Shaping a nanobody against a plant protein phosphatase

The starting design was a 122-residue nanobody modelled against a mostly helical patch of a protein phosphatase from a flowering plant. Nothing was measured: all structures and binding effects were computational predictions.

Target sequence: MFNSNQALHVANIGDSGFIVIRNGAVYDKSSPGSHKFNYPCRIKRGDDPSKFVVVYRIDLDDGDVIVTATDGLFDNLYNREIASVVFKSLQANLKPEEIAAVLAVRAQEVGKSETGWSPFADAVQAAGYVGYTGGKLDDVTVIVSLVQKFSK

Starting nanobody: QVQLQESGGGLVQAGGSLRLSCAASGTINPSDIMGWYRQAPGKERELVAGIMSDEVFFYADSVKGRFTISRDNAKNTVYLQMNSLKPEDTAVYYCAVLDLLVGSDLEDSTYWGQGTQVTVSS

Here is the predicted structure of the unmutated complex.
């Protein structure tokens, strides 16, 4: 298999995730939650952590943005909202660390709210709690990485 | 709908200080950035300073340490304190409210003031 230096390799465990944004739209993302019964969202005490690793390979382009975060972001902001914030923040010439701060503050504001739409509320409603609104108050960690390629 | 009114521009000698004010009418969402752009003749408009939720502050590298943005939520007003002014700070300064979530493009979702001239003489 060809493995170019333009590919992102991701080893993901637990409740962290990522999305790749290209031209203001979600290009790729990690899968939320459990995928198979032997791939839980949490590692139990005494387990071998390598059994819970999910590996991704993503071909990157110049200008791609990778948002890596804990569930505190993805439970509170829809991927389209994250993409919009990133796209407009780049238009405003914000640095990656500033974009991460904007995303984190926004996620915390949604997480404190008892009203409105969120991915968490959608999941709770899908589980049978019709009419549930608001976010999920949680710790938020966000890393924003801008892909830059050297010309050949 | 948001309307913005700037004040406080003028002529000042290099090394001097000015304080810009921007009073906002209408509703400003907590996730909006309130801030200041500037545009010098022949140059593109650039973000000078911004504030979000009183927790996140943005400064262009060229003004960091000299300019301070602040907000008075009771008056719905944002301020830009400009110290140690240089001739290259000469520009029209625009107050802006940036909505990073709504709309397809930053320009379409940004509210602008009329602008206030700042001129720094040597």
């Amino acid at each position: 298999m060809f493995n170019s230096n333009q590919a992102l390799h991701v080893a993901n465990i637990g409740d962290s995730g990522f999305i790749v944004i290209r031209n203001g739209a979600v290009y790729d993302k990690s899968s939320p939650g459990s995928h198979k019964f032997n791939y839980p969202c949490r590692i139990k005490r005494g387990d071998d952590p390598s059994k819970f690793v999910v590996v991704y390979r993503i071909d990157l382009d110049d200008g791609d943005v990778i948002v890596t975060a804990t569930d505190g972001l993805f439970d509170n902001l829809y991927n389209r909202e994250i993409a919009s914030v990133v796209f407009k923040s780049l238009q405003a010439n914000l640095k990656p660390e500033e974009i991460a701060a904007v995303l984190a503050v926004r996620a915390q504001e949604v997480g404190k709210s008892e009203t409105g739409w969120s991915p968490f509320a959608d999941a709770v409603q899908a589980a049978g709690y019709v009419g549930y609104t608001g976010g999920k108050l949680d710790d938020v960690t966000v890393i924003v990485s801008l892909v830059q390629k050297f010309s050949k | 709908q948001v309307q913005l009114q700037e004040s406080g521009g003028g002529l000042v000698q290099a090394g001097g200080s000015l304080r810009l004010s921007c009073a906002a009418s209408g509703t400003i969402n907590p996730s909006d950035i309130m801030g200041w752009y500037r545009q010098a003749p022949g140059k593109e408009r650039e973000l000078v300073a911004g504030i979000m939720s009183d927790e996140v502050f943005f400064y262009a590298d060229s003004v960091k340490g000299r300019f301070t943005i602040s907000r008075d939520n009771a008056k719905n007003t944002v301020y830009l304190q400009m110290n140690s002014l240089k001739p290259e700070d000469t520009a029209v300064y625009y107050c802006a409210v940036l909505d990073l979530l709504v709309g397809s493009d930053l320009e379409d979702s940004t509210y602008w003031g009329q602008g206030t001239q700042v001129t720094v003489s040597s």

Numbering runs sequentially along each chain, without an antibody scheme. In the binder's CDR2, M52, V56 and F58 covered a largely hydrophobic surface formed by target L94, E98, A101, V102 and V105, while S53 hydrogen-bonded to target E109. CDR3 gathered around target K88, offering backbone hydrogen bonds and laying L100, L101 and L106 on the surrounding surface. Framework D61 formed a salt bridge with target K95. Each variant was built on and compared with the best design so far, called the template.

1. On the matter of L106S, predicted binding was about the same, and the template was kept. Binder L106 had rested against target K88, Q91 and A92, whereas the short, polar serine found no lasting partner. New framework hydrogen bonds, from Y37 to the backbone of target A92 and from the R45 backbone to target N93, may have offset the loss.

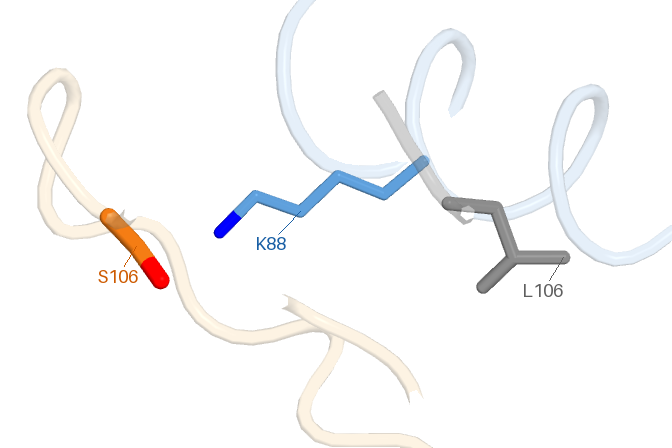
L106S beside target K88, with the old binder laid onto the new pose, the old side chain gray, the new one orange and the target residue blue. The close-ups each come from a single predicted structure, whose polar contacts are dashed; some don't hold up in repeat predictions, and the text doesn't count them.

2. With S53F/V56L, predicted affinity improved, and this variant became the template. Binder F53 traded serine's hydrogen bond to target E109 for packing against V105 and E109. The longer binder L56 kept valine's contacts with target A101 and V105 and also reached V102. Fuller coverage of this nonpolar helix face probably helped, though neither swap was tested alone.

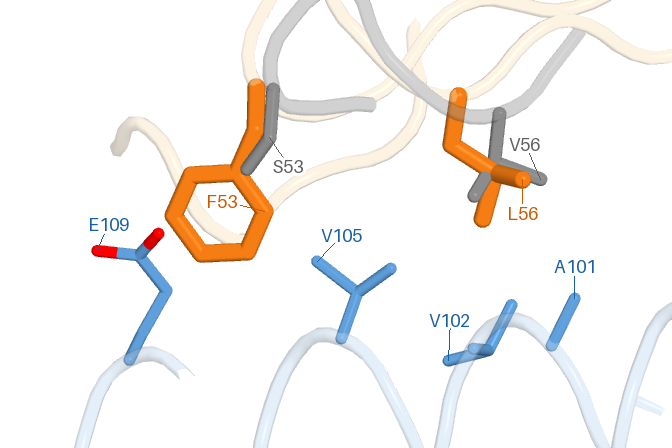
S53F/V56L with target A101, V102, V105 and E109.

3. F58Y rendered the nanobody a far weaker binder in prediction, and was dropped. Binder F58 had lain against target L94, E98 and V102, but the tyrosine variant could not be placed reliably. Tyrosine adds only a hydroxyl, which suggests that the site lacked room for it or disfavored burying a polar group.

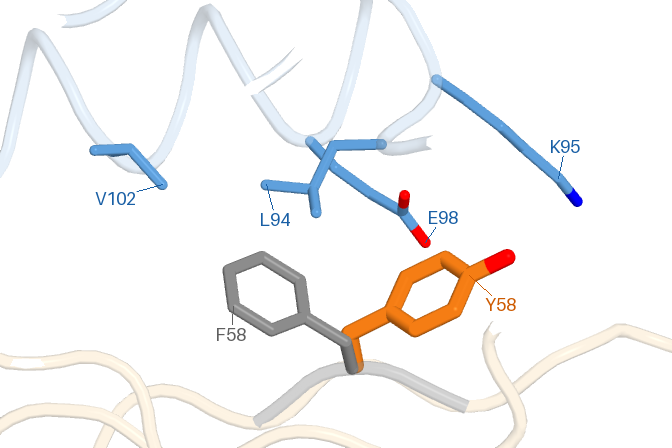
F58Y, laid onto the earlier design's pose, with target L94, K95, E98 and V102.

4. As for F58W/S104D, predicted binding suffered greatly, so the template stood. Binder S104 had only grazed target K88, while F58 sat against target L94, E98 and V102. No trustworthy arrangement emerged for the variant. The larger tryptophan may have overfilled the site, although the added aspartate could also have mattered.

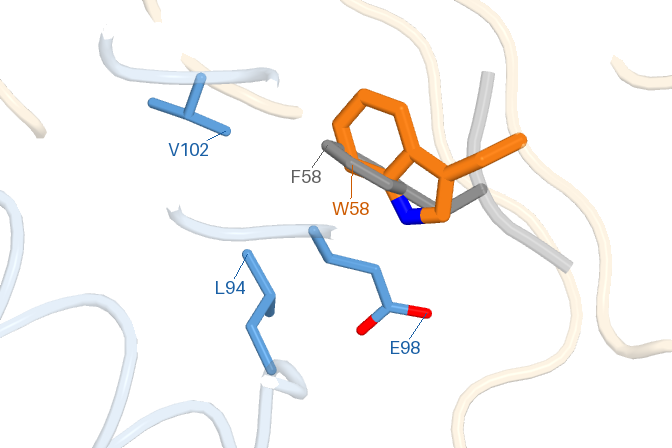
F58W with target L94, E98 and V102.

5. With L56Y/L98P, computed affinity fell far below the template's, and both swaps were discarded. Binder L56 had covered target A101, V102 and V105, and L98 had brushed target A92; their replacements could not be located with confidence. Tyrosine might have crowded the helix, or proline, which restricts the backbone, might have distorted the base of CDR3.

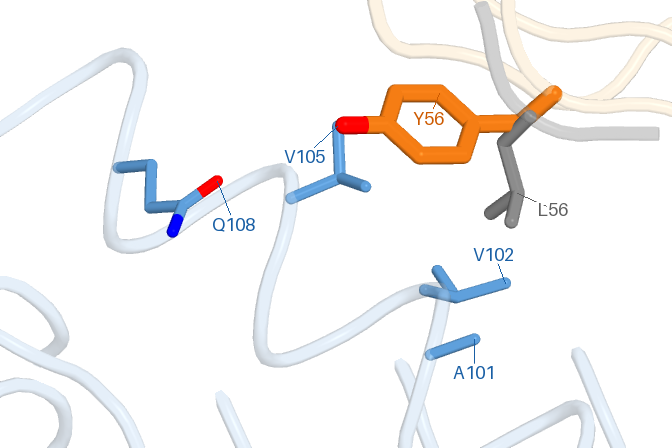
L56Y with target A101, V102, V105 and Q108.

6. F53L/F58Y made expected binding much weaker and was not kept. The swaps replaced the binder ring lying on target V105 and E109 and altered the one on L94, E98 and V102, leaving no dependable model of the complex. Since F58Y alone had already caused a large loss, little could be learned about leucine at binder position 53.

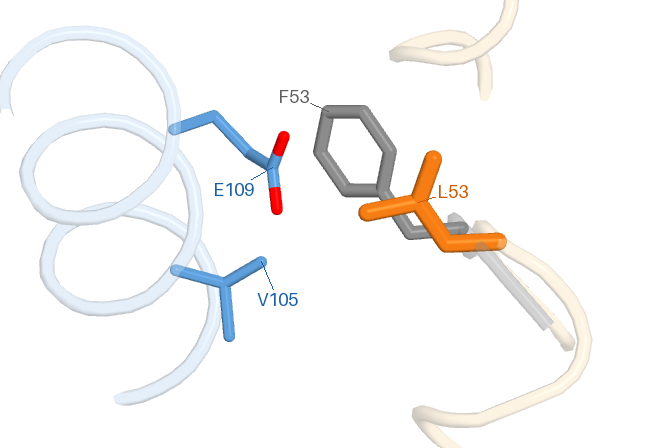
F53L, laid onto the earlier design's pose, with target V105 and E109.

7. In the case of F58S/S109T, modelled binding suffered severely, and the template remained. Binder S109 had made only glancing contact with target K88. The variant's placement was uncertain, but the likelier cause lay at binder position 58, where serine offered almost none of the ring's nonpolar surface to target L94, E98 and V102.

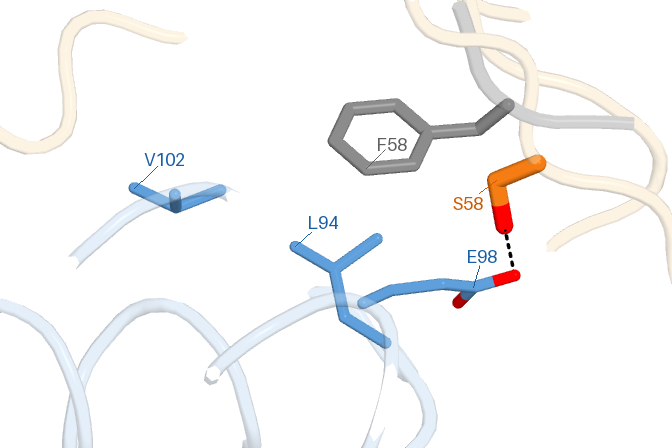
F58S with target L94, E98 and V102.

8. With L101F, predicted affinity rose, giving a new template. Although well packed in the starting design, binder L101 had by now retained only a light touch on target K88. Phenylalanine settled against target V85, V102 and R106, and the binder's Y59 backbone gained a hydrogen bond to target K95. A broad, flat ring plausibly suited the valines and arginine's long side chain, outweighing some lost CDR2 packing.

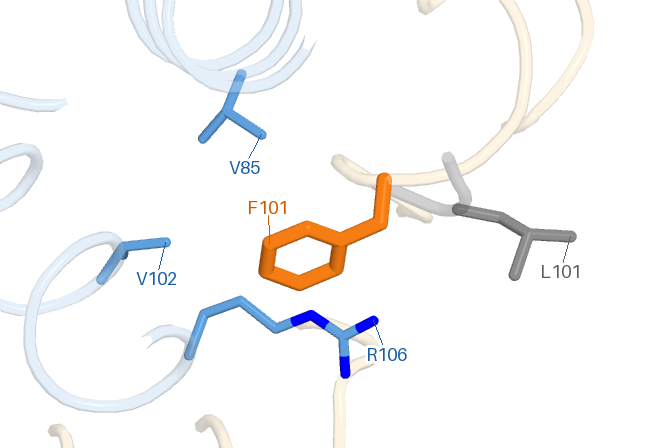
L101F with target V85, V102 and R106.

9. M52A left the nanobody neither stronger nor weaker in predicted binding, so methionine stayed. Binder M52 had touched target V102, while alanine made no persistent contact. Binder L56, F58 and F101 also covered that valine, which may explain why the methionine was dispensable.

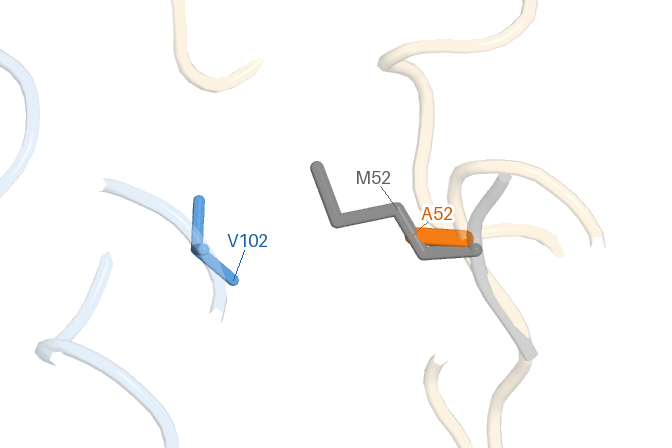
M52A with target V102.

10. On the matter of M52V/F58H, predicted binding suffered heavily, and the pair was set aside. Binder V52 still met target V102. H58 hydrogen-bonded to target E98 and lay against it, but lost L94 and V102, and the nanobody shifted. Given that alanine had been tolerated at binder position 52, histidine was the likelier cause: a new hydrogen bond apparently could not replace the hydrophobic packing.

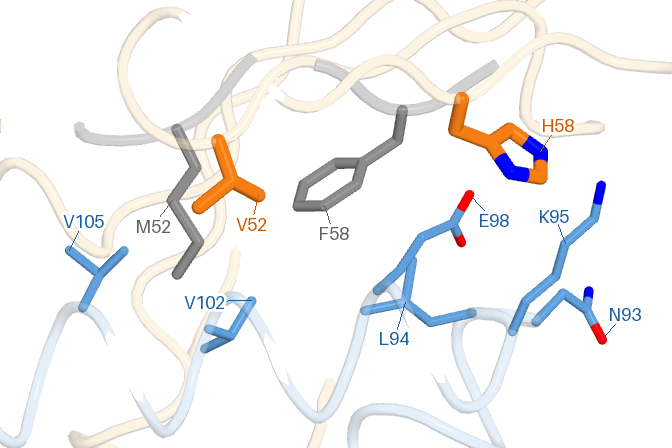
M52V/F58H with target N93, L94, K95, E98, V102 and V105.

11. With G103T, computed affinity stayed near the template's, and glycine was retained. The backbone of binder G103 had hydrogen-bonded to target K88. Threonine lost that bond, but the neighboring S104 backbone picked one up, suggesting that the loop could hold the lysine in more than one way.

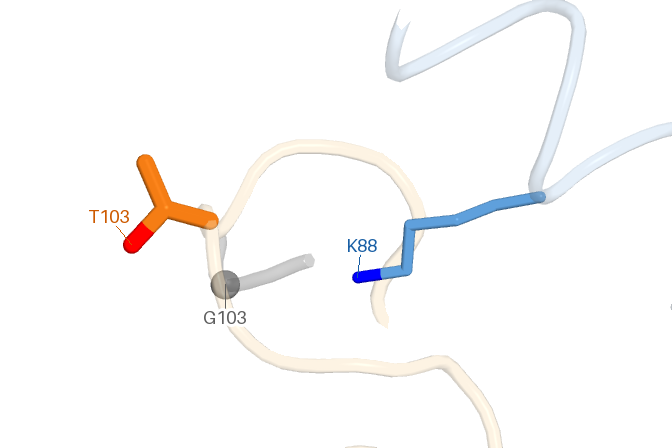
G103T with target K88.

12. S104E made no clear difference to expected binding and was not adopted. Serine and glutamate alike only skimmed target F87 and K88. The added negative charge formed no salt bridge with the lysine, so mere proximity to an opposite charge seemed to offer little.

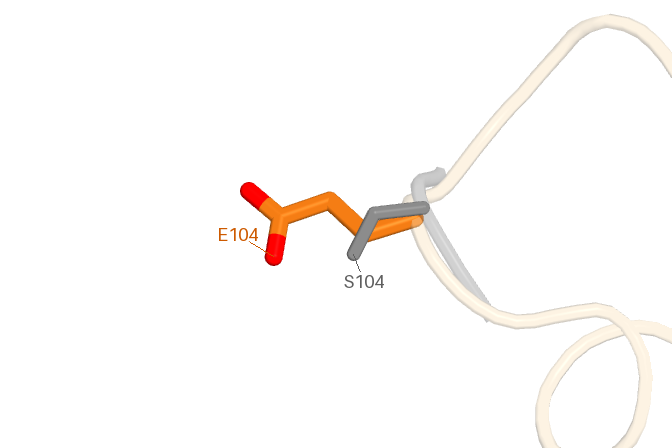
S104E, with no target residue near enough to be drawn.

13. As for L98P/L106F, predicted binding deteriorated sharply, and the template held. Binder L98 had leaned on target A92, and L106 on target K88, Q91 and A92. The variant had no reliable binding geometry, so contacts could not explain the loss. Both variants containing L98P fared badly, casting suspicion on proline without isolating it.

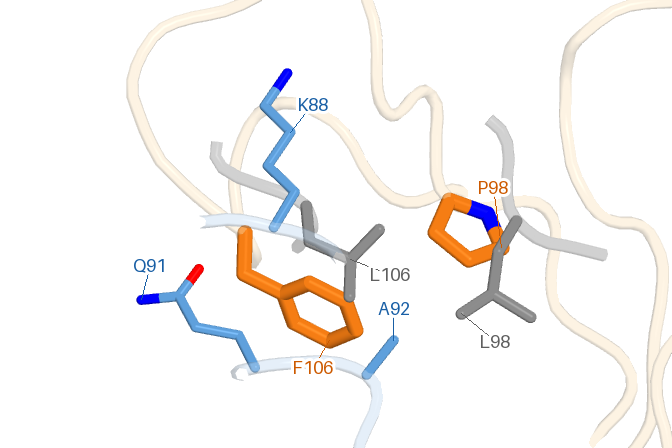
L98P/L106F with target K88, Q91 and A92.

14. With L56M/L106Y, modelled affinity was greatly diminished, and neither swap was kept. Binder Y106 preserved leucine's packing and added a backbone hydrogen bond to target Q91. M56, however, held only target V105, and binder F58 came away from target L94 and V102. Loosened CDR2 packing may have outweighed new CDR1 contacts with target R106 and E109, though either swap could have caused it.

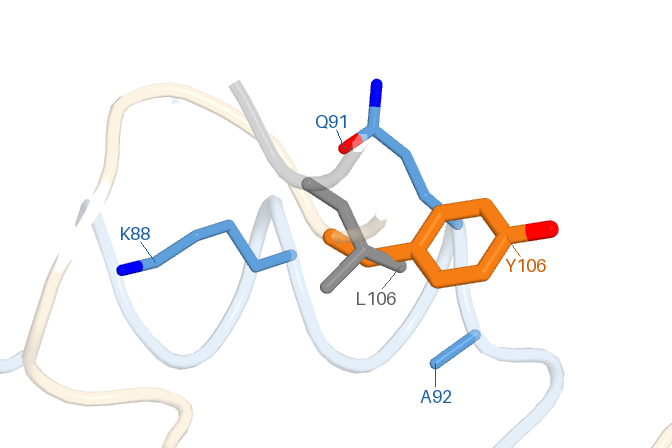
L106Y with target K88, Q91 and A92.

15. G103T/L106G rendered the nanobody a weaker binder in prediction, leaving the template in place. Binder position 103 lost its backbone bond to target K88, and position 106 its packing on target K88, Q91 and A92. G103T alone had been tolerated, as had L106S on an earlier template. Perhaps the two losses together were too much, or glycine made the loop too flexible.

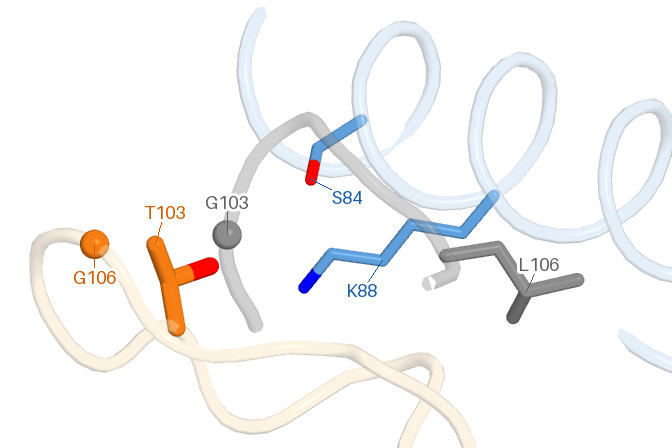
G103T/L106G with target S84 and K88, the old binder laid onto the new pose.

16. In the case of L100F/F101L, predicted binding suffered greatly, and the exchange was rejected. Binder F100 kept leucine's contact with target K88, reached V85 and V102, and made a backbone hydrogen bond to R106. L101, however, lost the ring's hold on target V85, V102 and R106. The nanobody shifted and its Y59 lost the bond to target K95, suggesting that moving the ring one place disturbed the wider fit.

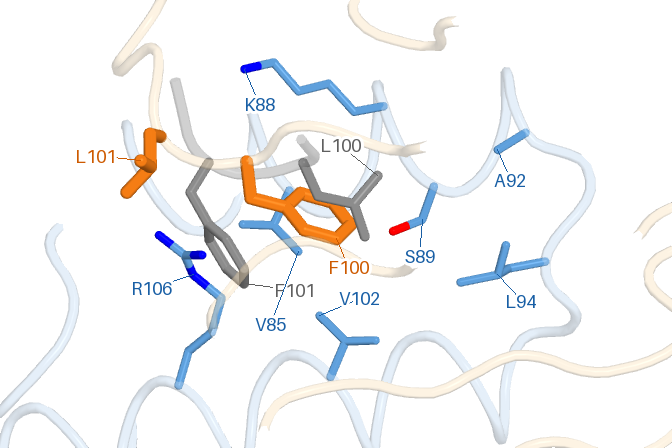
L100F/F101L with target V85, K88, S89, A92, L94, V102 and R106.

17. With L56F/V102I, expected affinity declined, so the template was unchanged. Binder I102 kept the backbone hydrogen bond that valine had made to target K88. Binder F56 touched target V105 but gave up A101 and V102, and binder F58 lost target L94. The rigid ring probably fitted the helix less well than leucine, although the swaps were not separated.

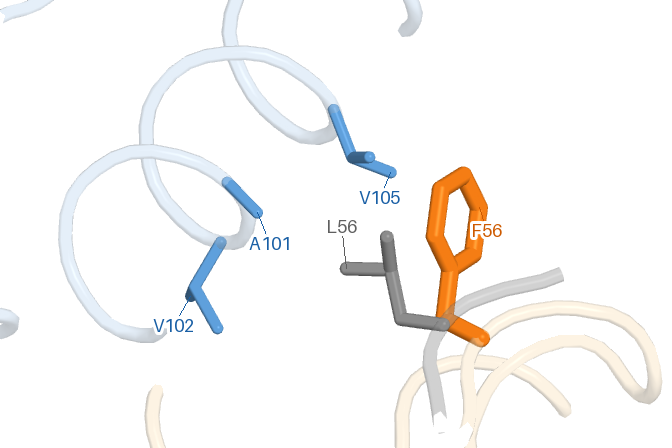
L56F with target A101, V102 and V105.

18. I33L/L98I made the nanobody a stronger binder in prediction and became the template. Binder I33 had packed against target L94, and L98 against target A92; their replacements touched that area only lightly, while framework L47 gained contact with target N93. These contacts did not clearly explain the gain. Both swaps only moved a side-chain branch, so subtle repacking was one possibility.

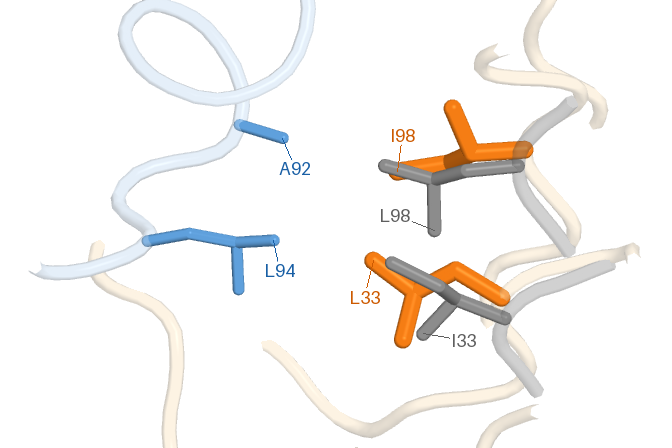
I33L/L98I with target A92 and L94.

The best design overall carried I33L/S53F/V56L/L98I/L101F. It was predicted to bind far better than the start, with a confidently modelled interface.

Final nanobody: QVQLQESGGGLVQAGGSLRLSCAASGTINPSDLMGWYRQAPGKERELVAGIMFDELFFYADSVKGRFTISRDNAKNTVYLQMNSLKPEDTAVYYCAVIDLFVGSDLEDSTYWGQGTQVTVSS

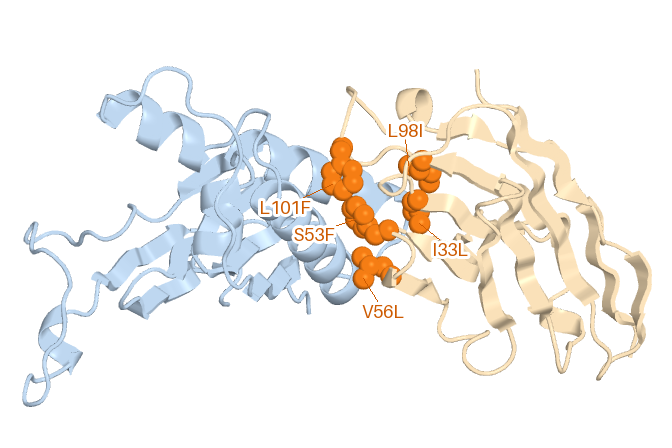
The whole final complex, with the target pale blue, the binder pale orange and side chains that differ from the start as orange spheres.

The predictions favored closely fitted hydrophobic side chains around target L94, V102 and V105. Binder position 58 appeared to need phenylalanine: every variant that replaced it fared far worse, although only tyrosine was tested alone. Phenylalanine at binder position 101, against target V85, V102 and R106, gave the one gain traceable to a single swap. Binder F53 and L56 were favored as a pair along the helix, as were L33 and I98 near target A92.

The favored design also held target K88 through the CDR3 backbone and binder S109, and target K95 through binder D61 and the Y59 backbone. Binder positions 52, 103, 104 and 106 each tolerated a single swap without benefit. The predictions argued against moving the ring from binder position 101 to 100 and against stripping contacts from 103 and 106 together. On the weaker evidence of paired swaps, they also disfavored proline at 98 and aromatic residues or methionine at 56.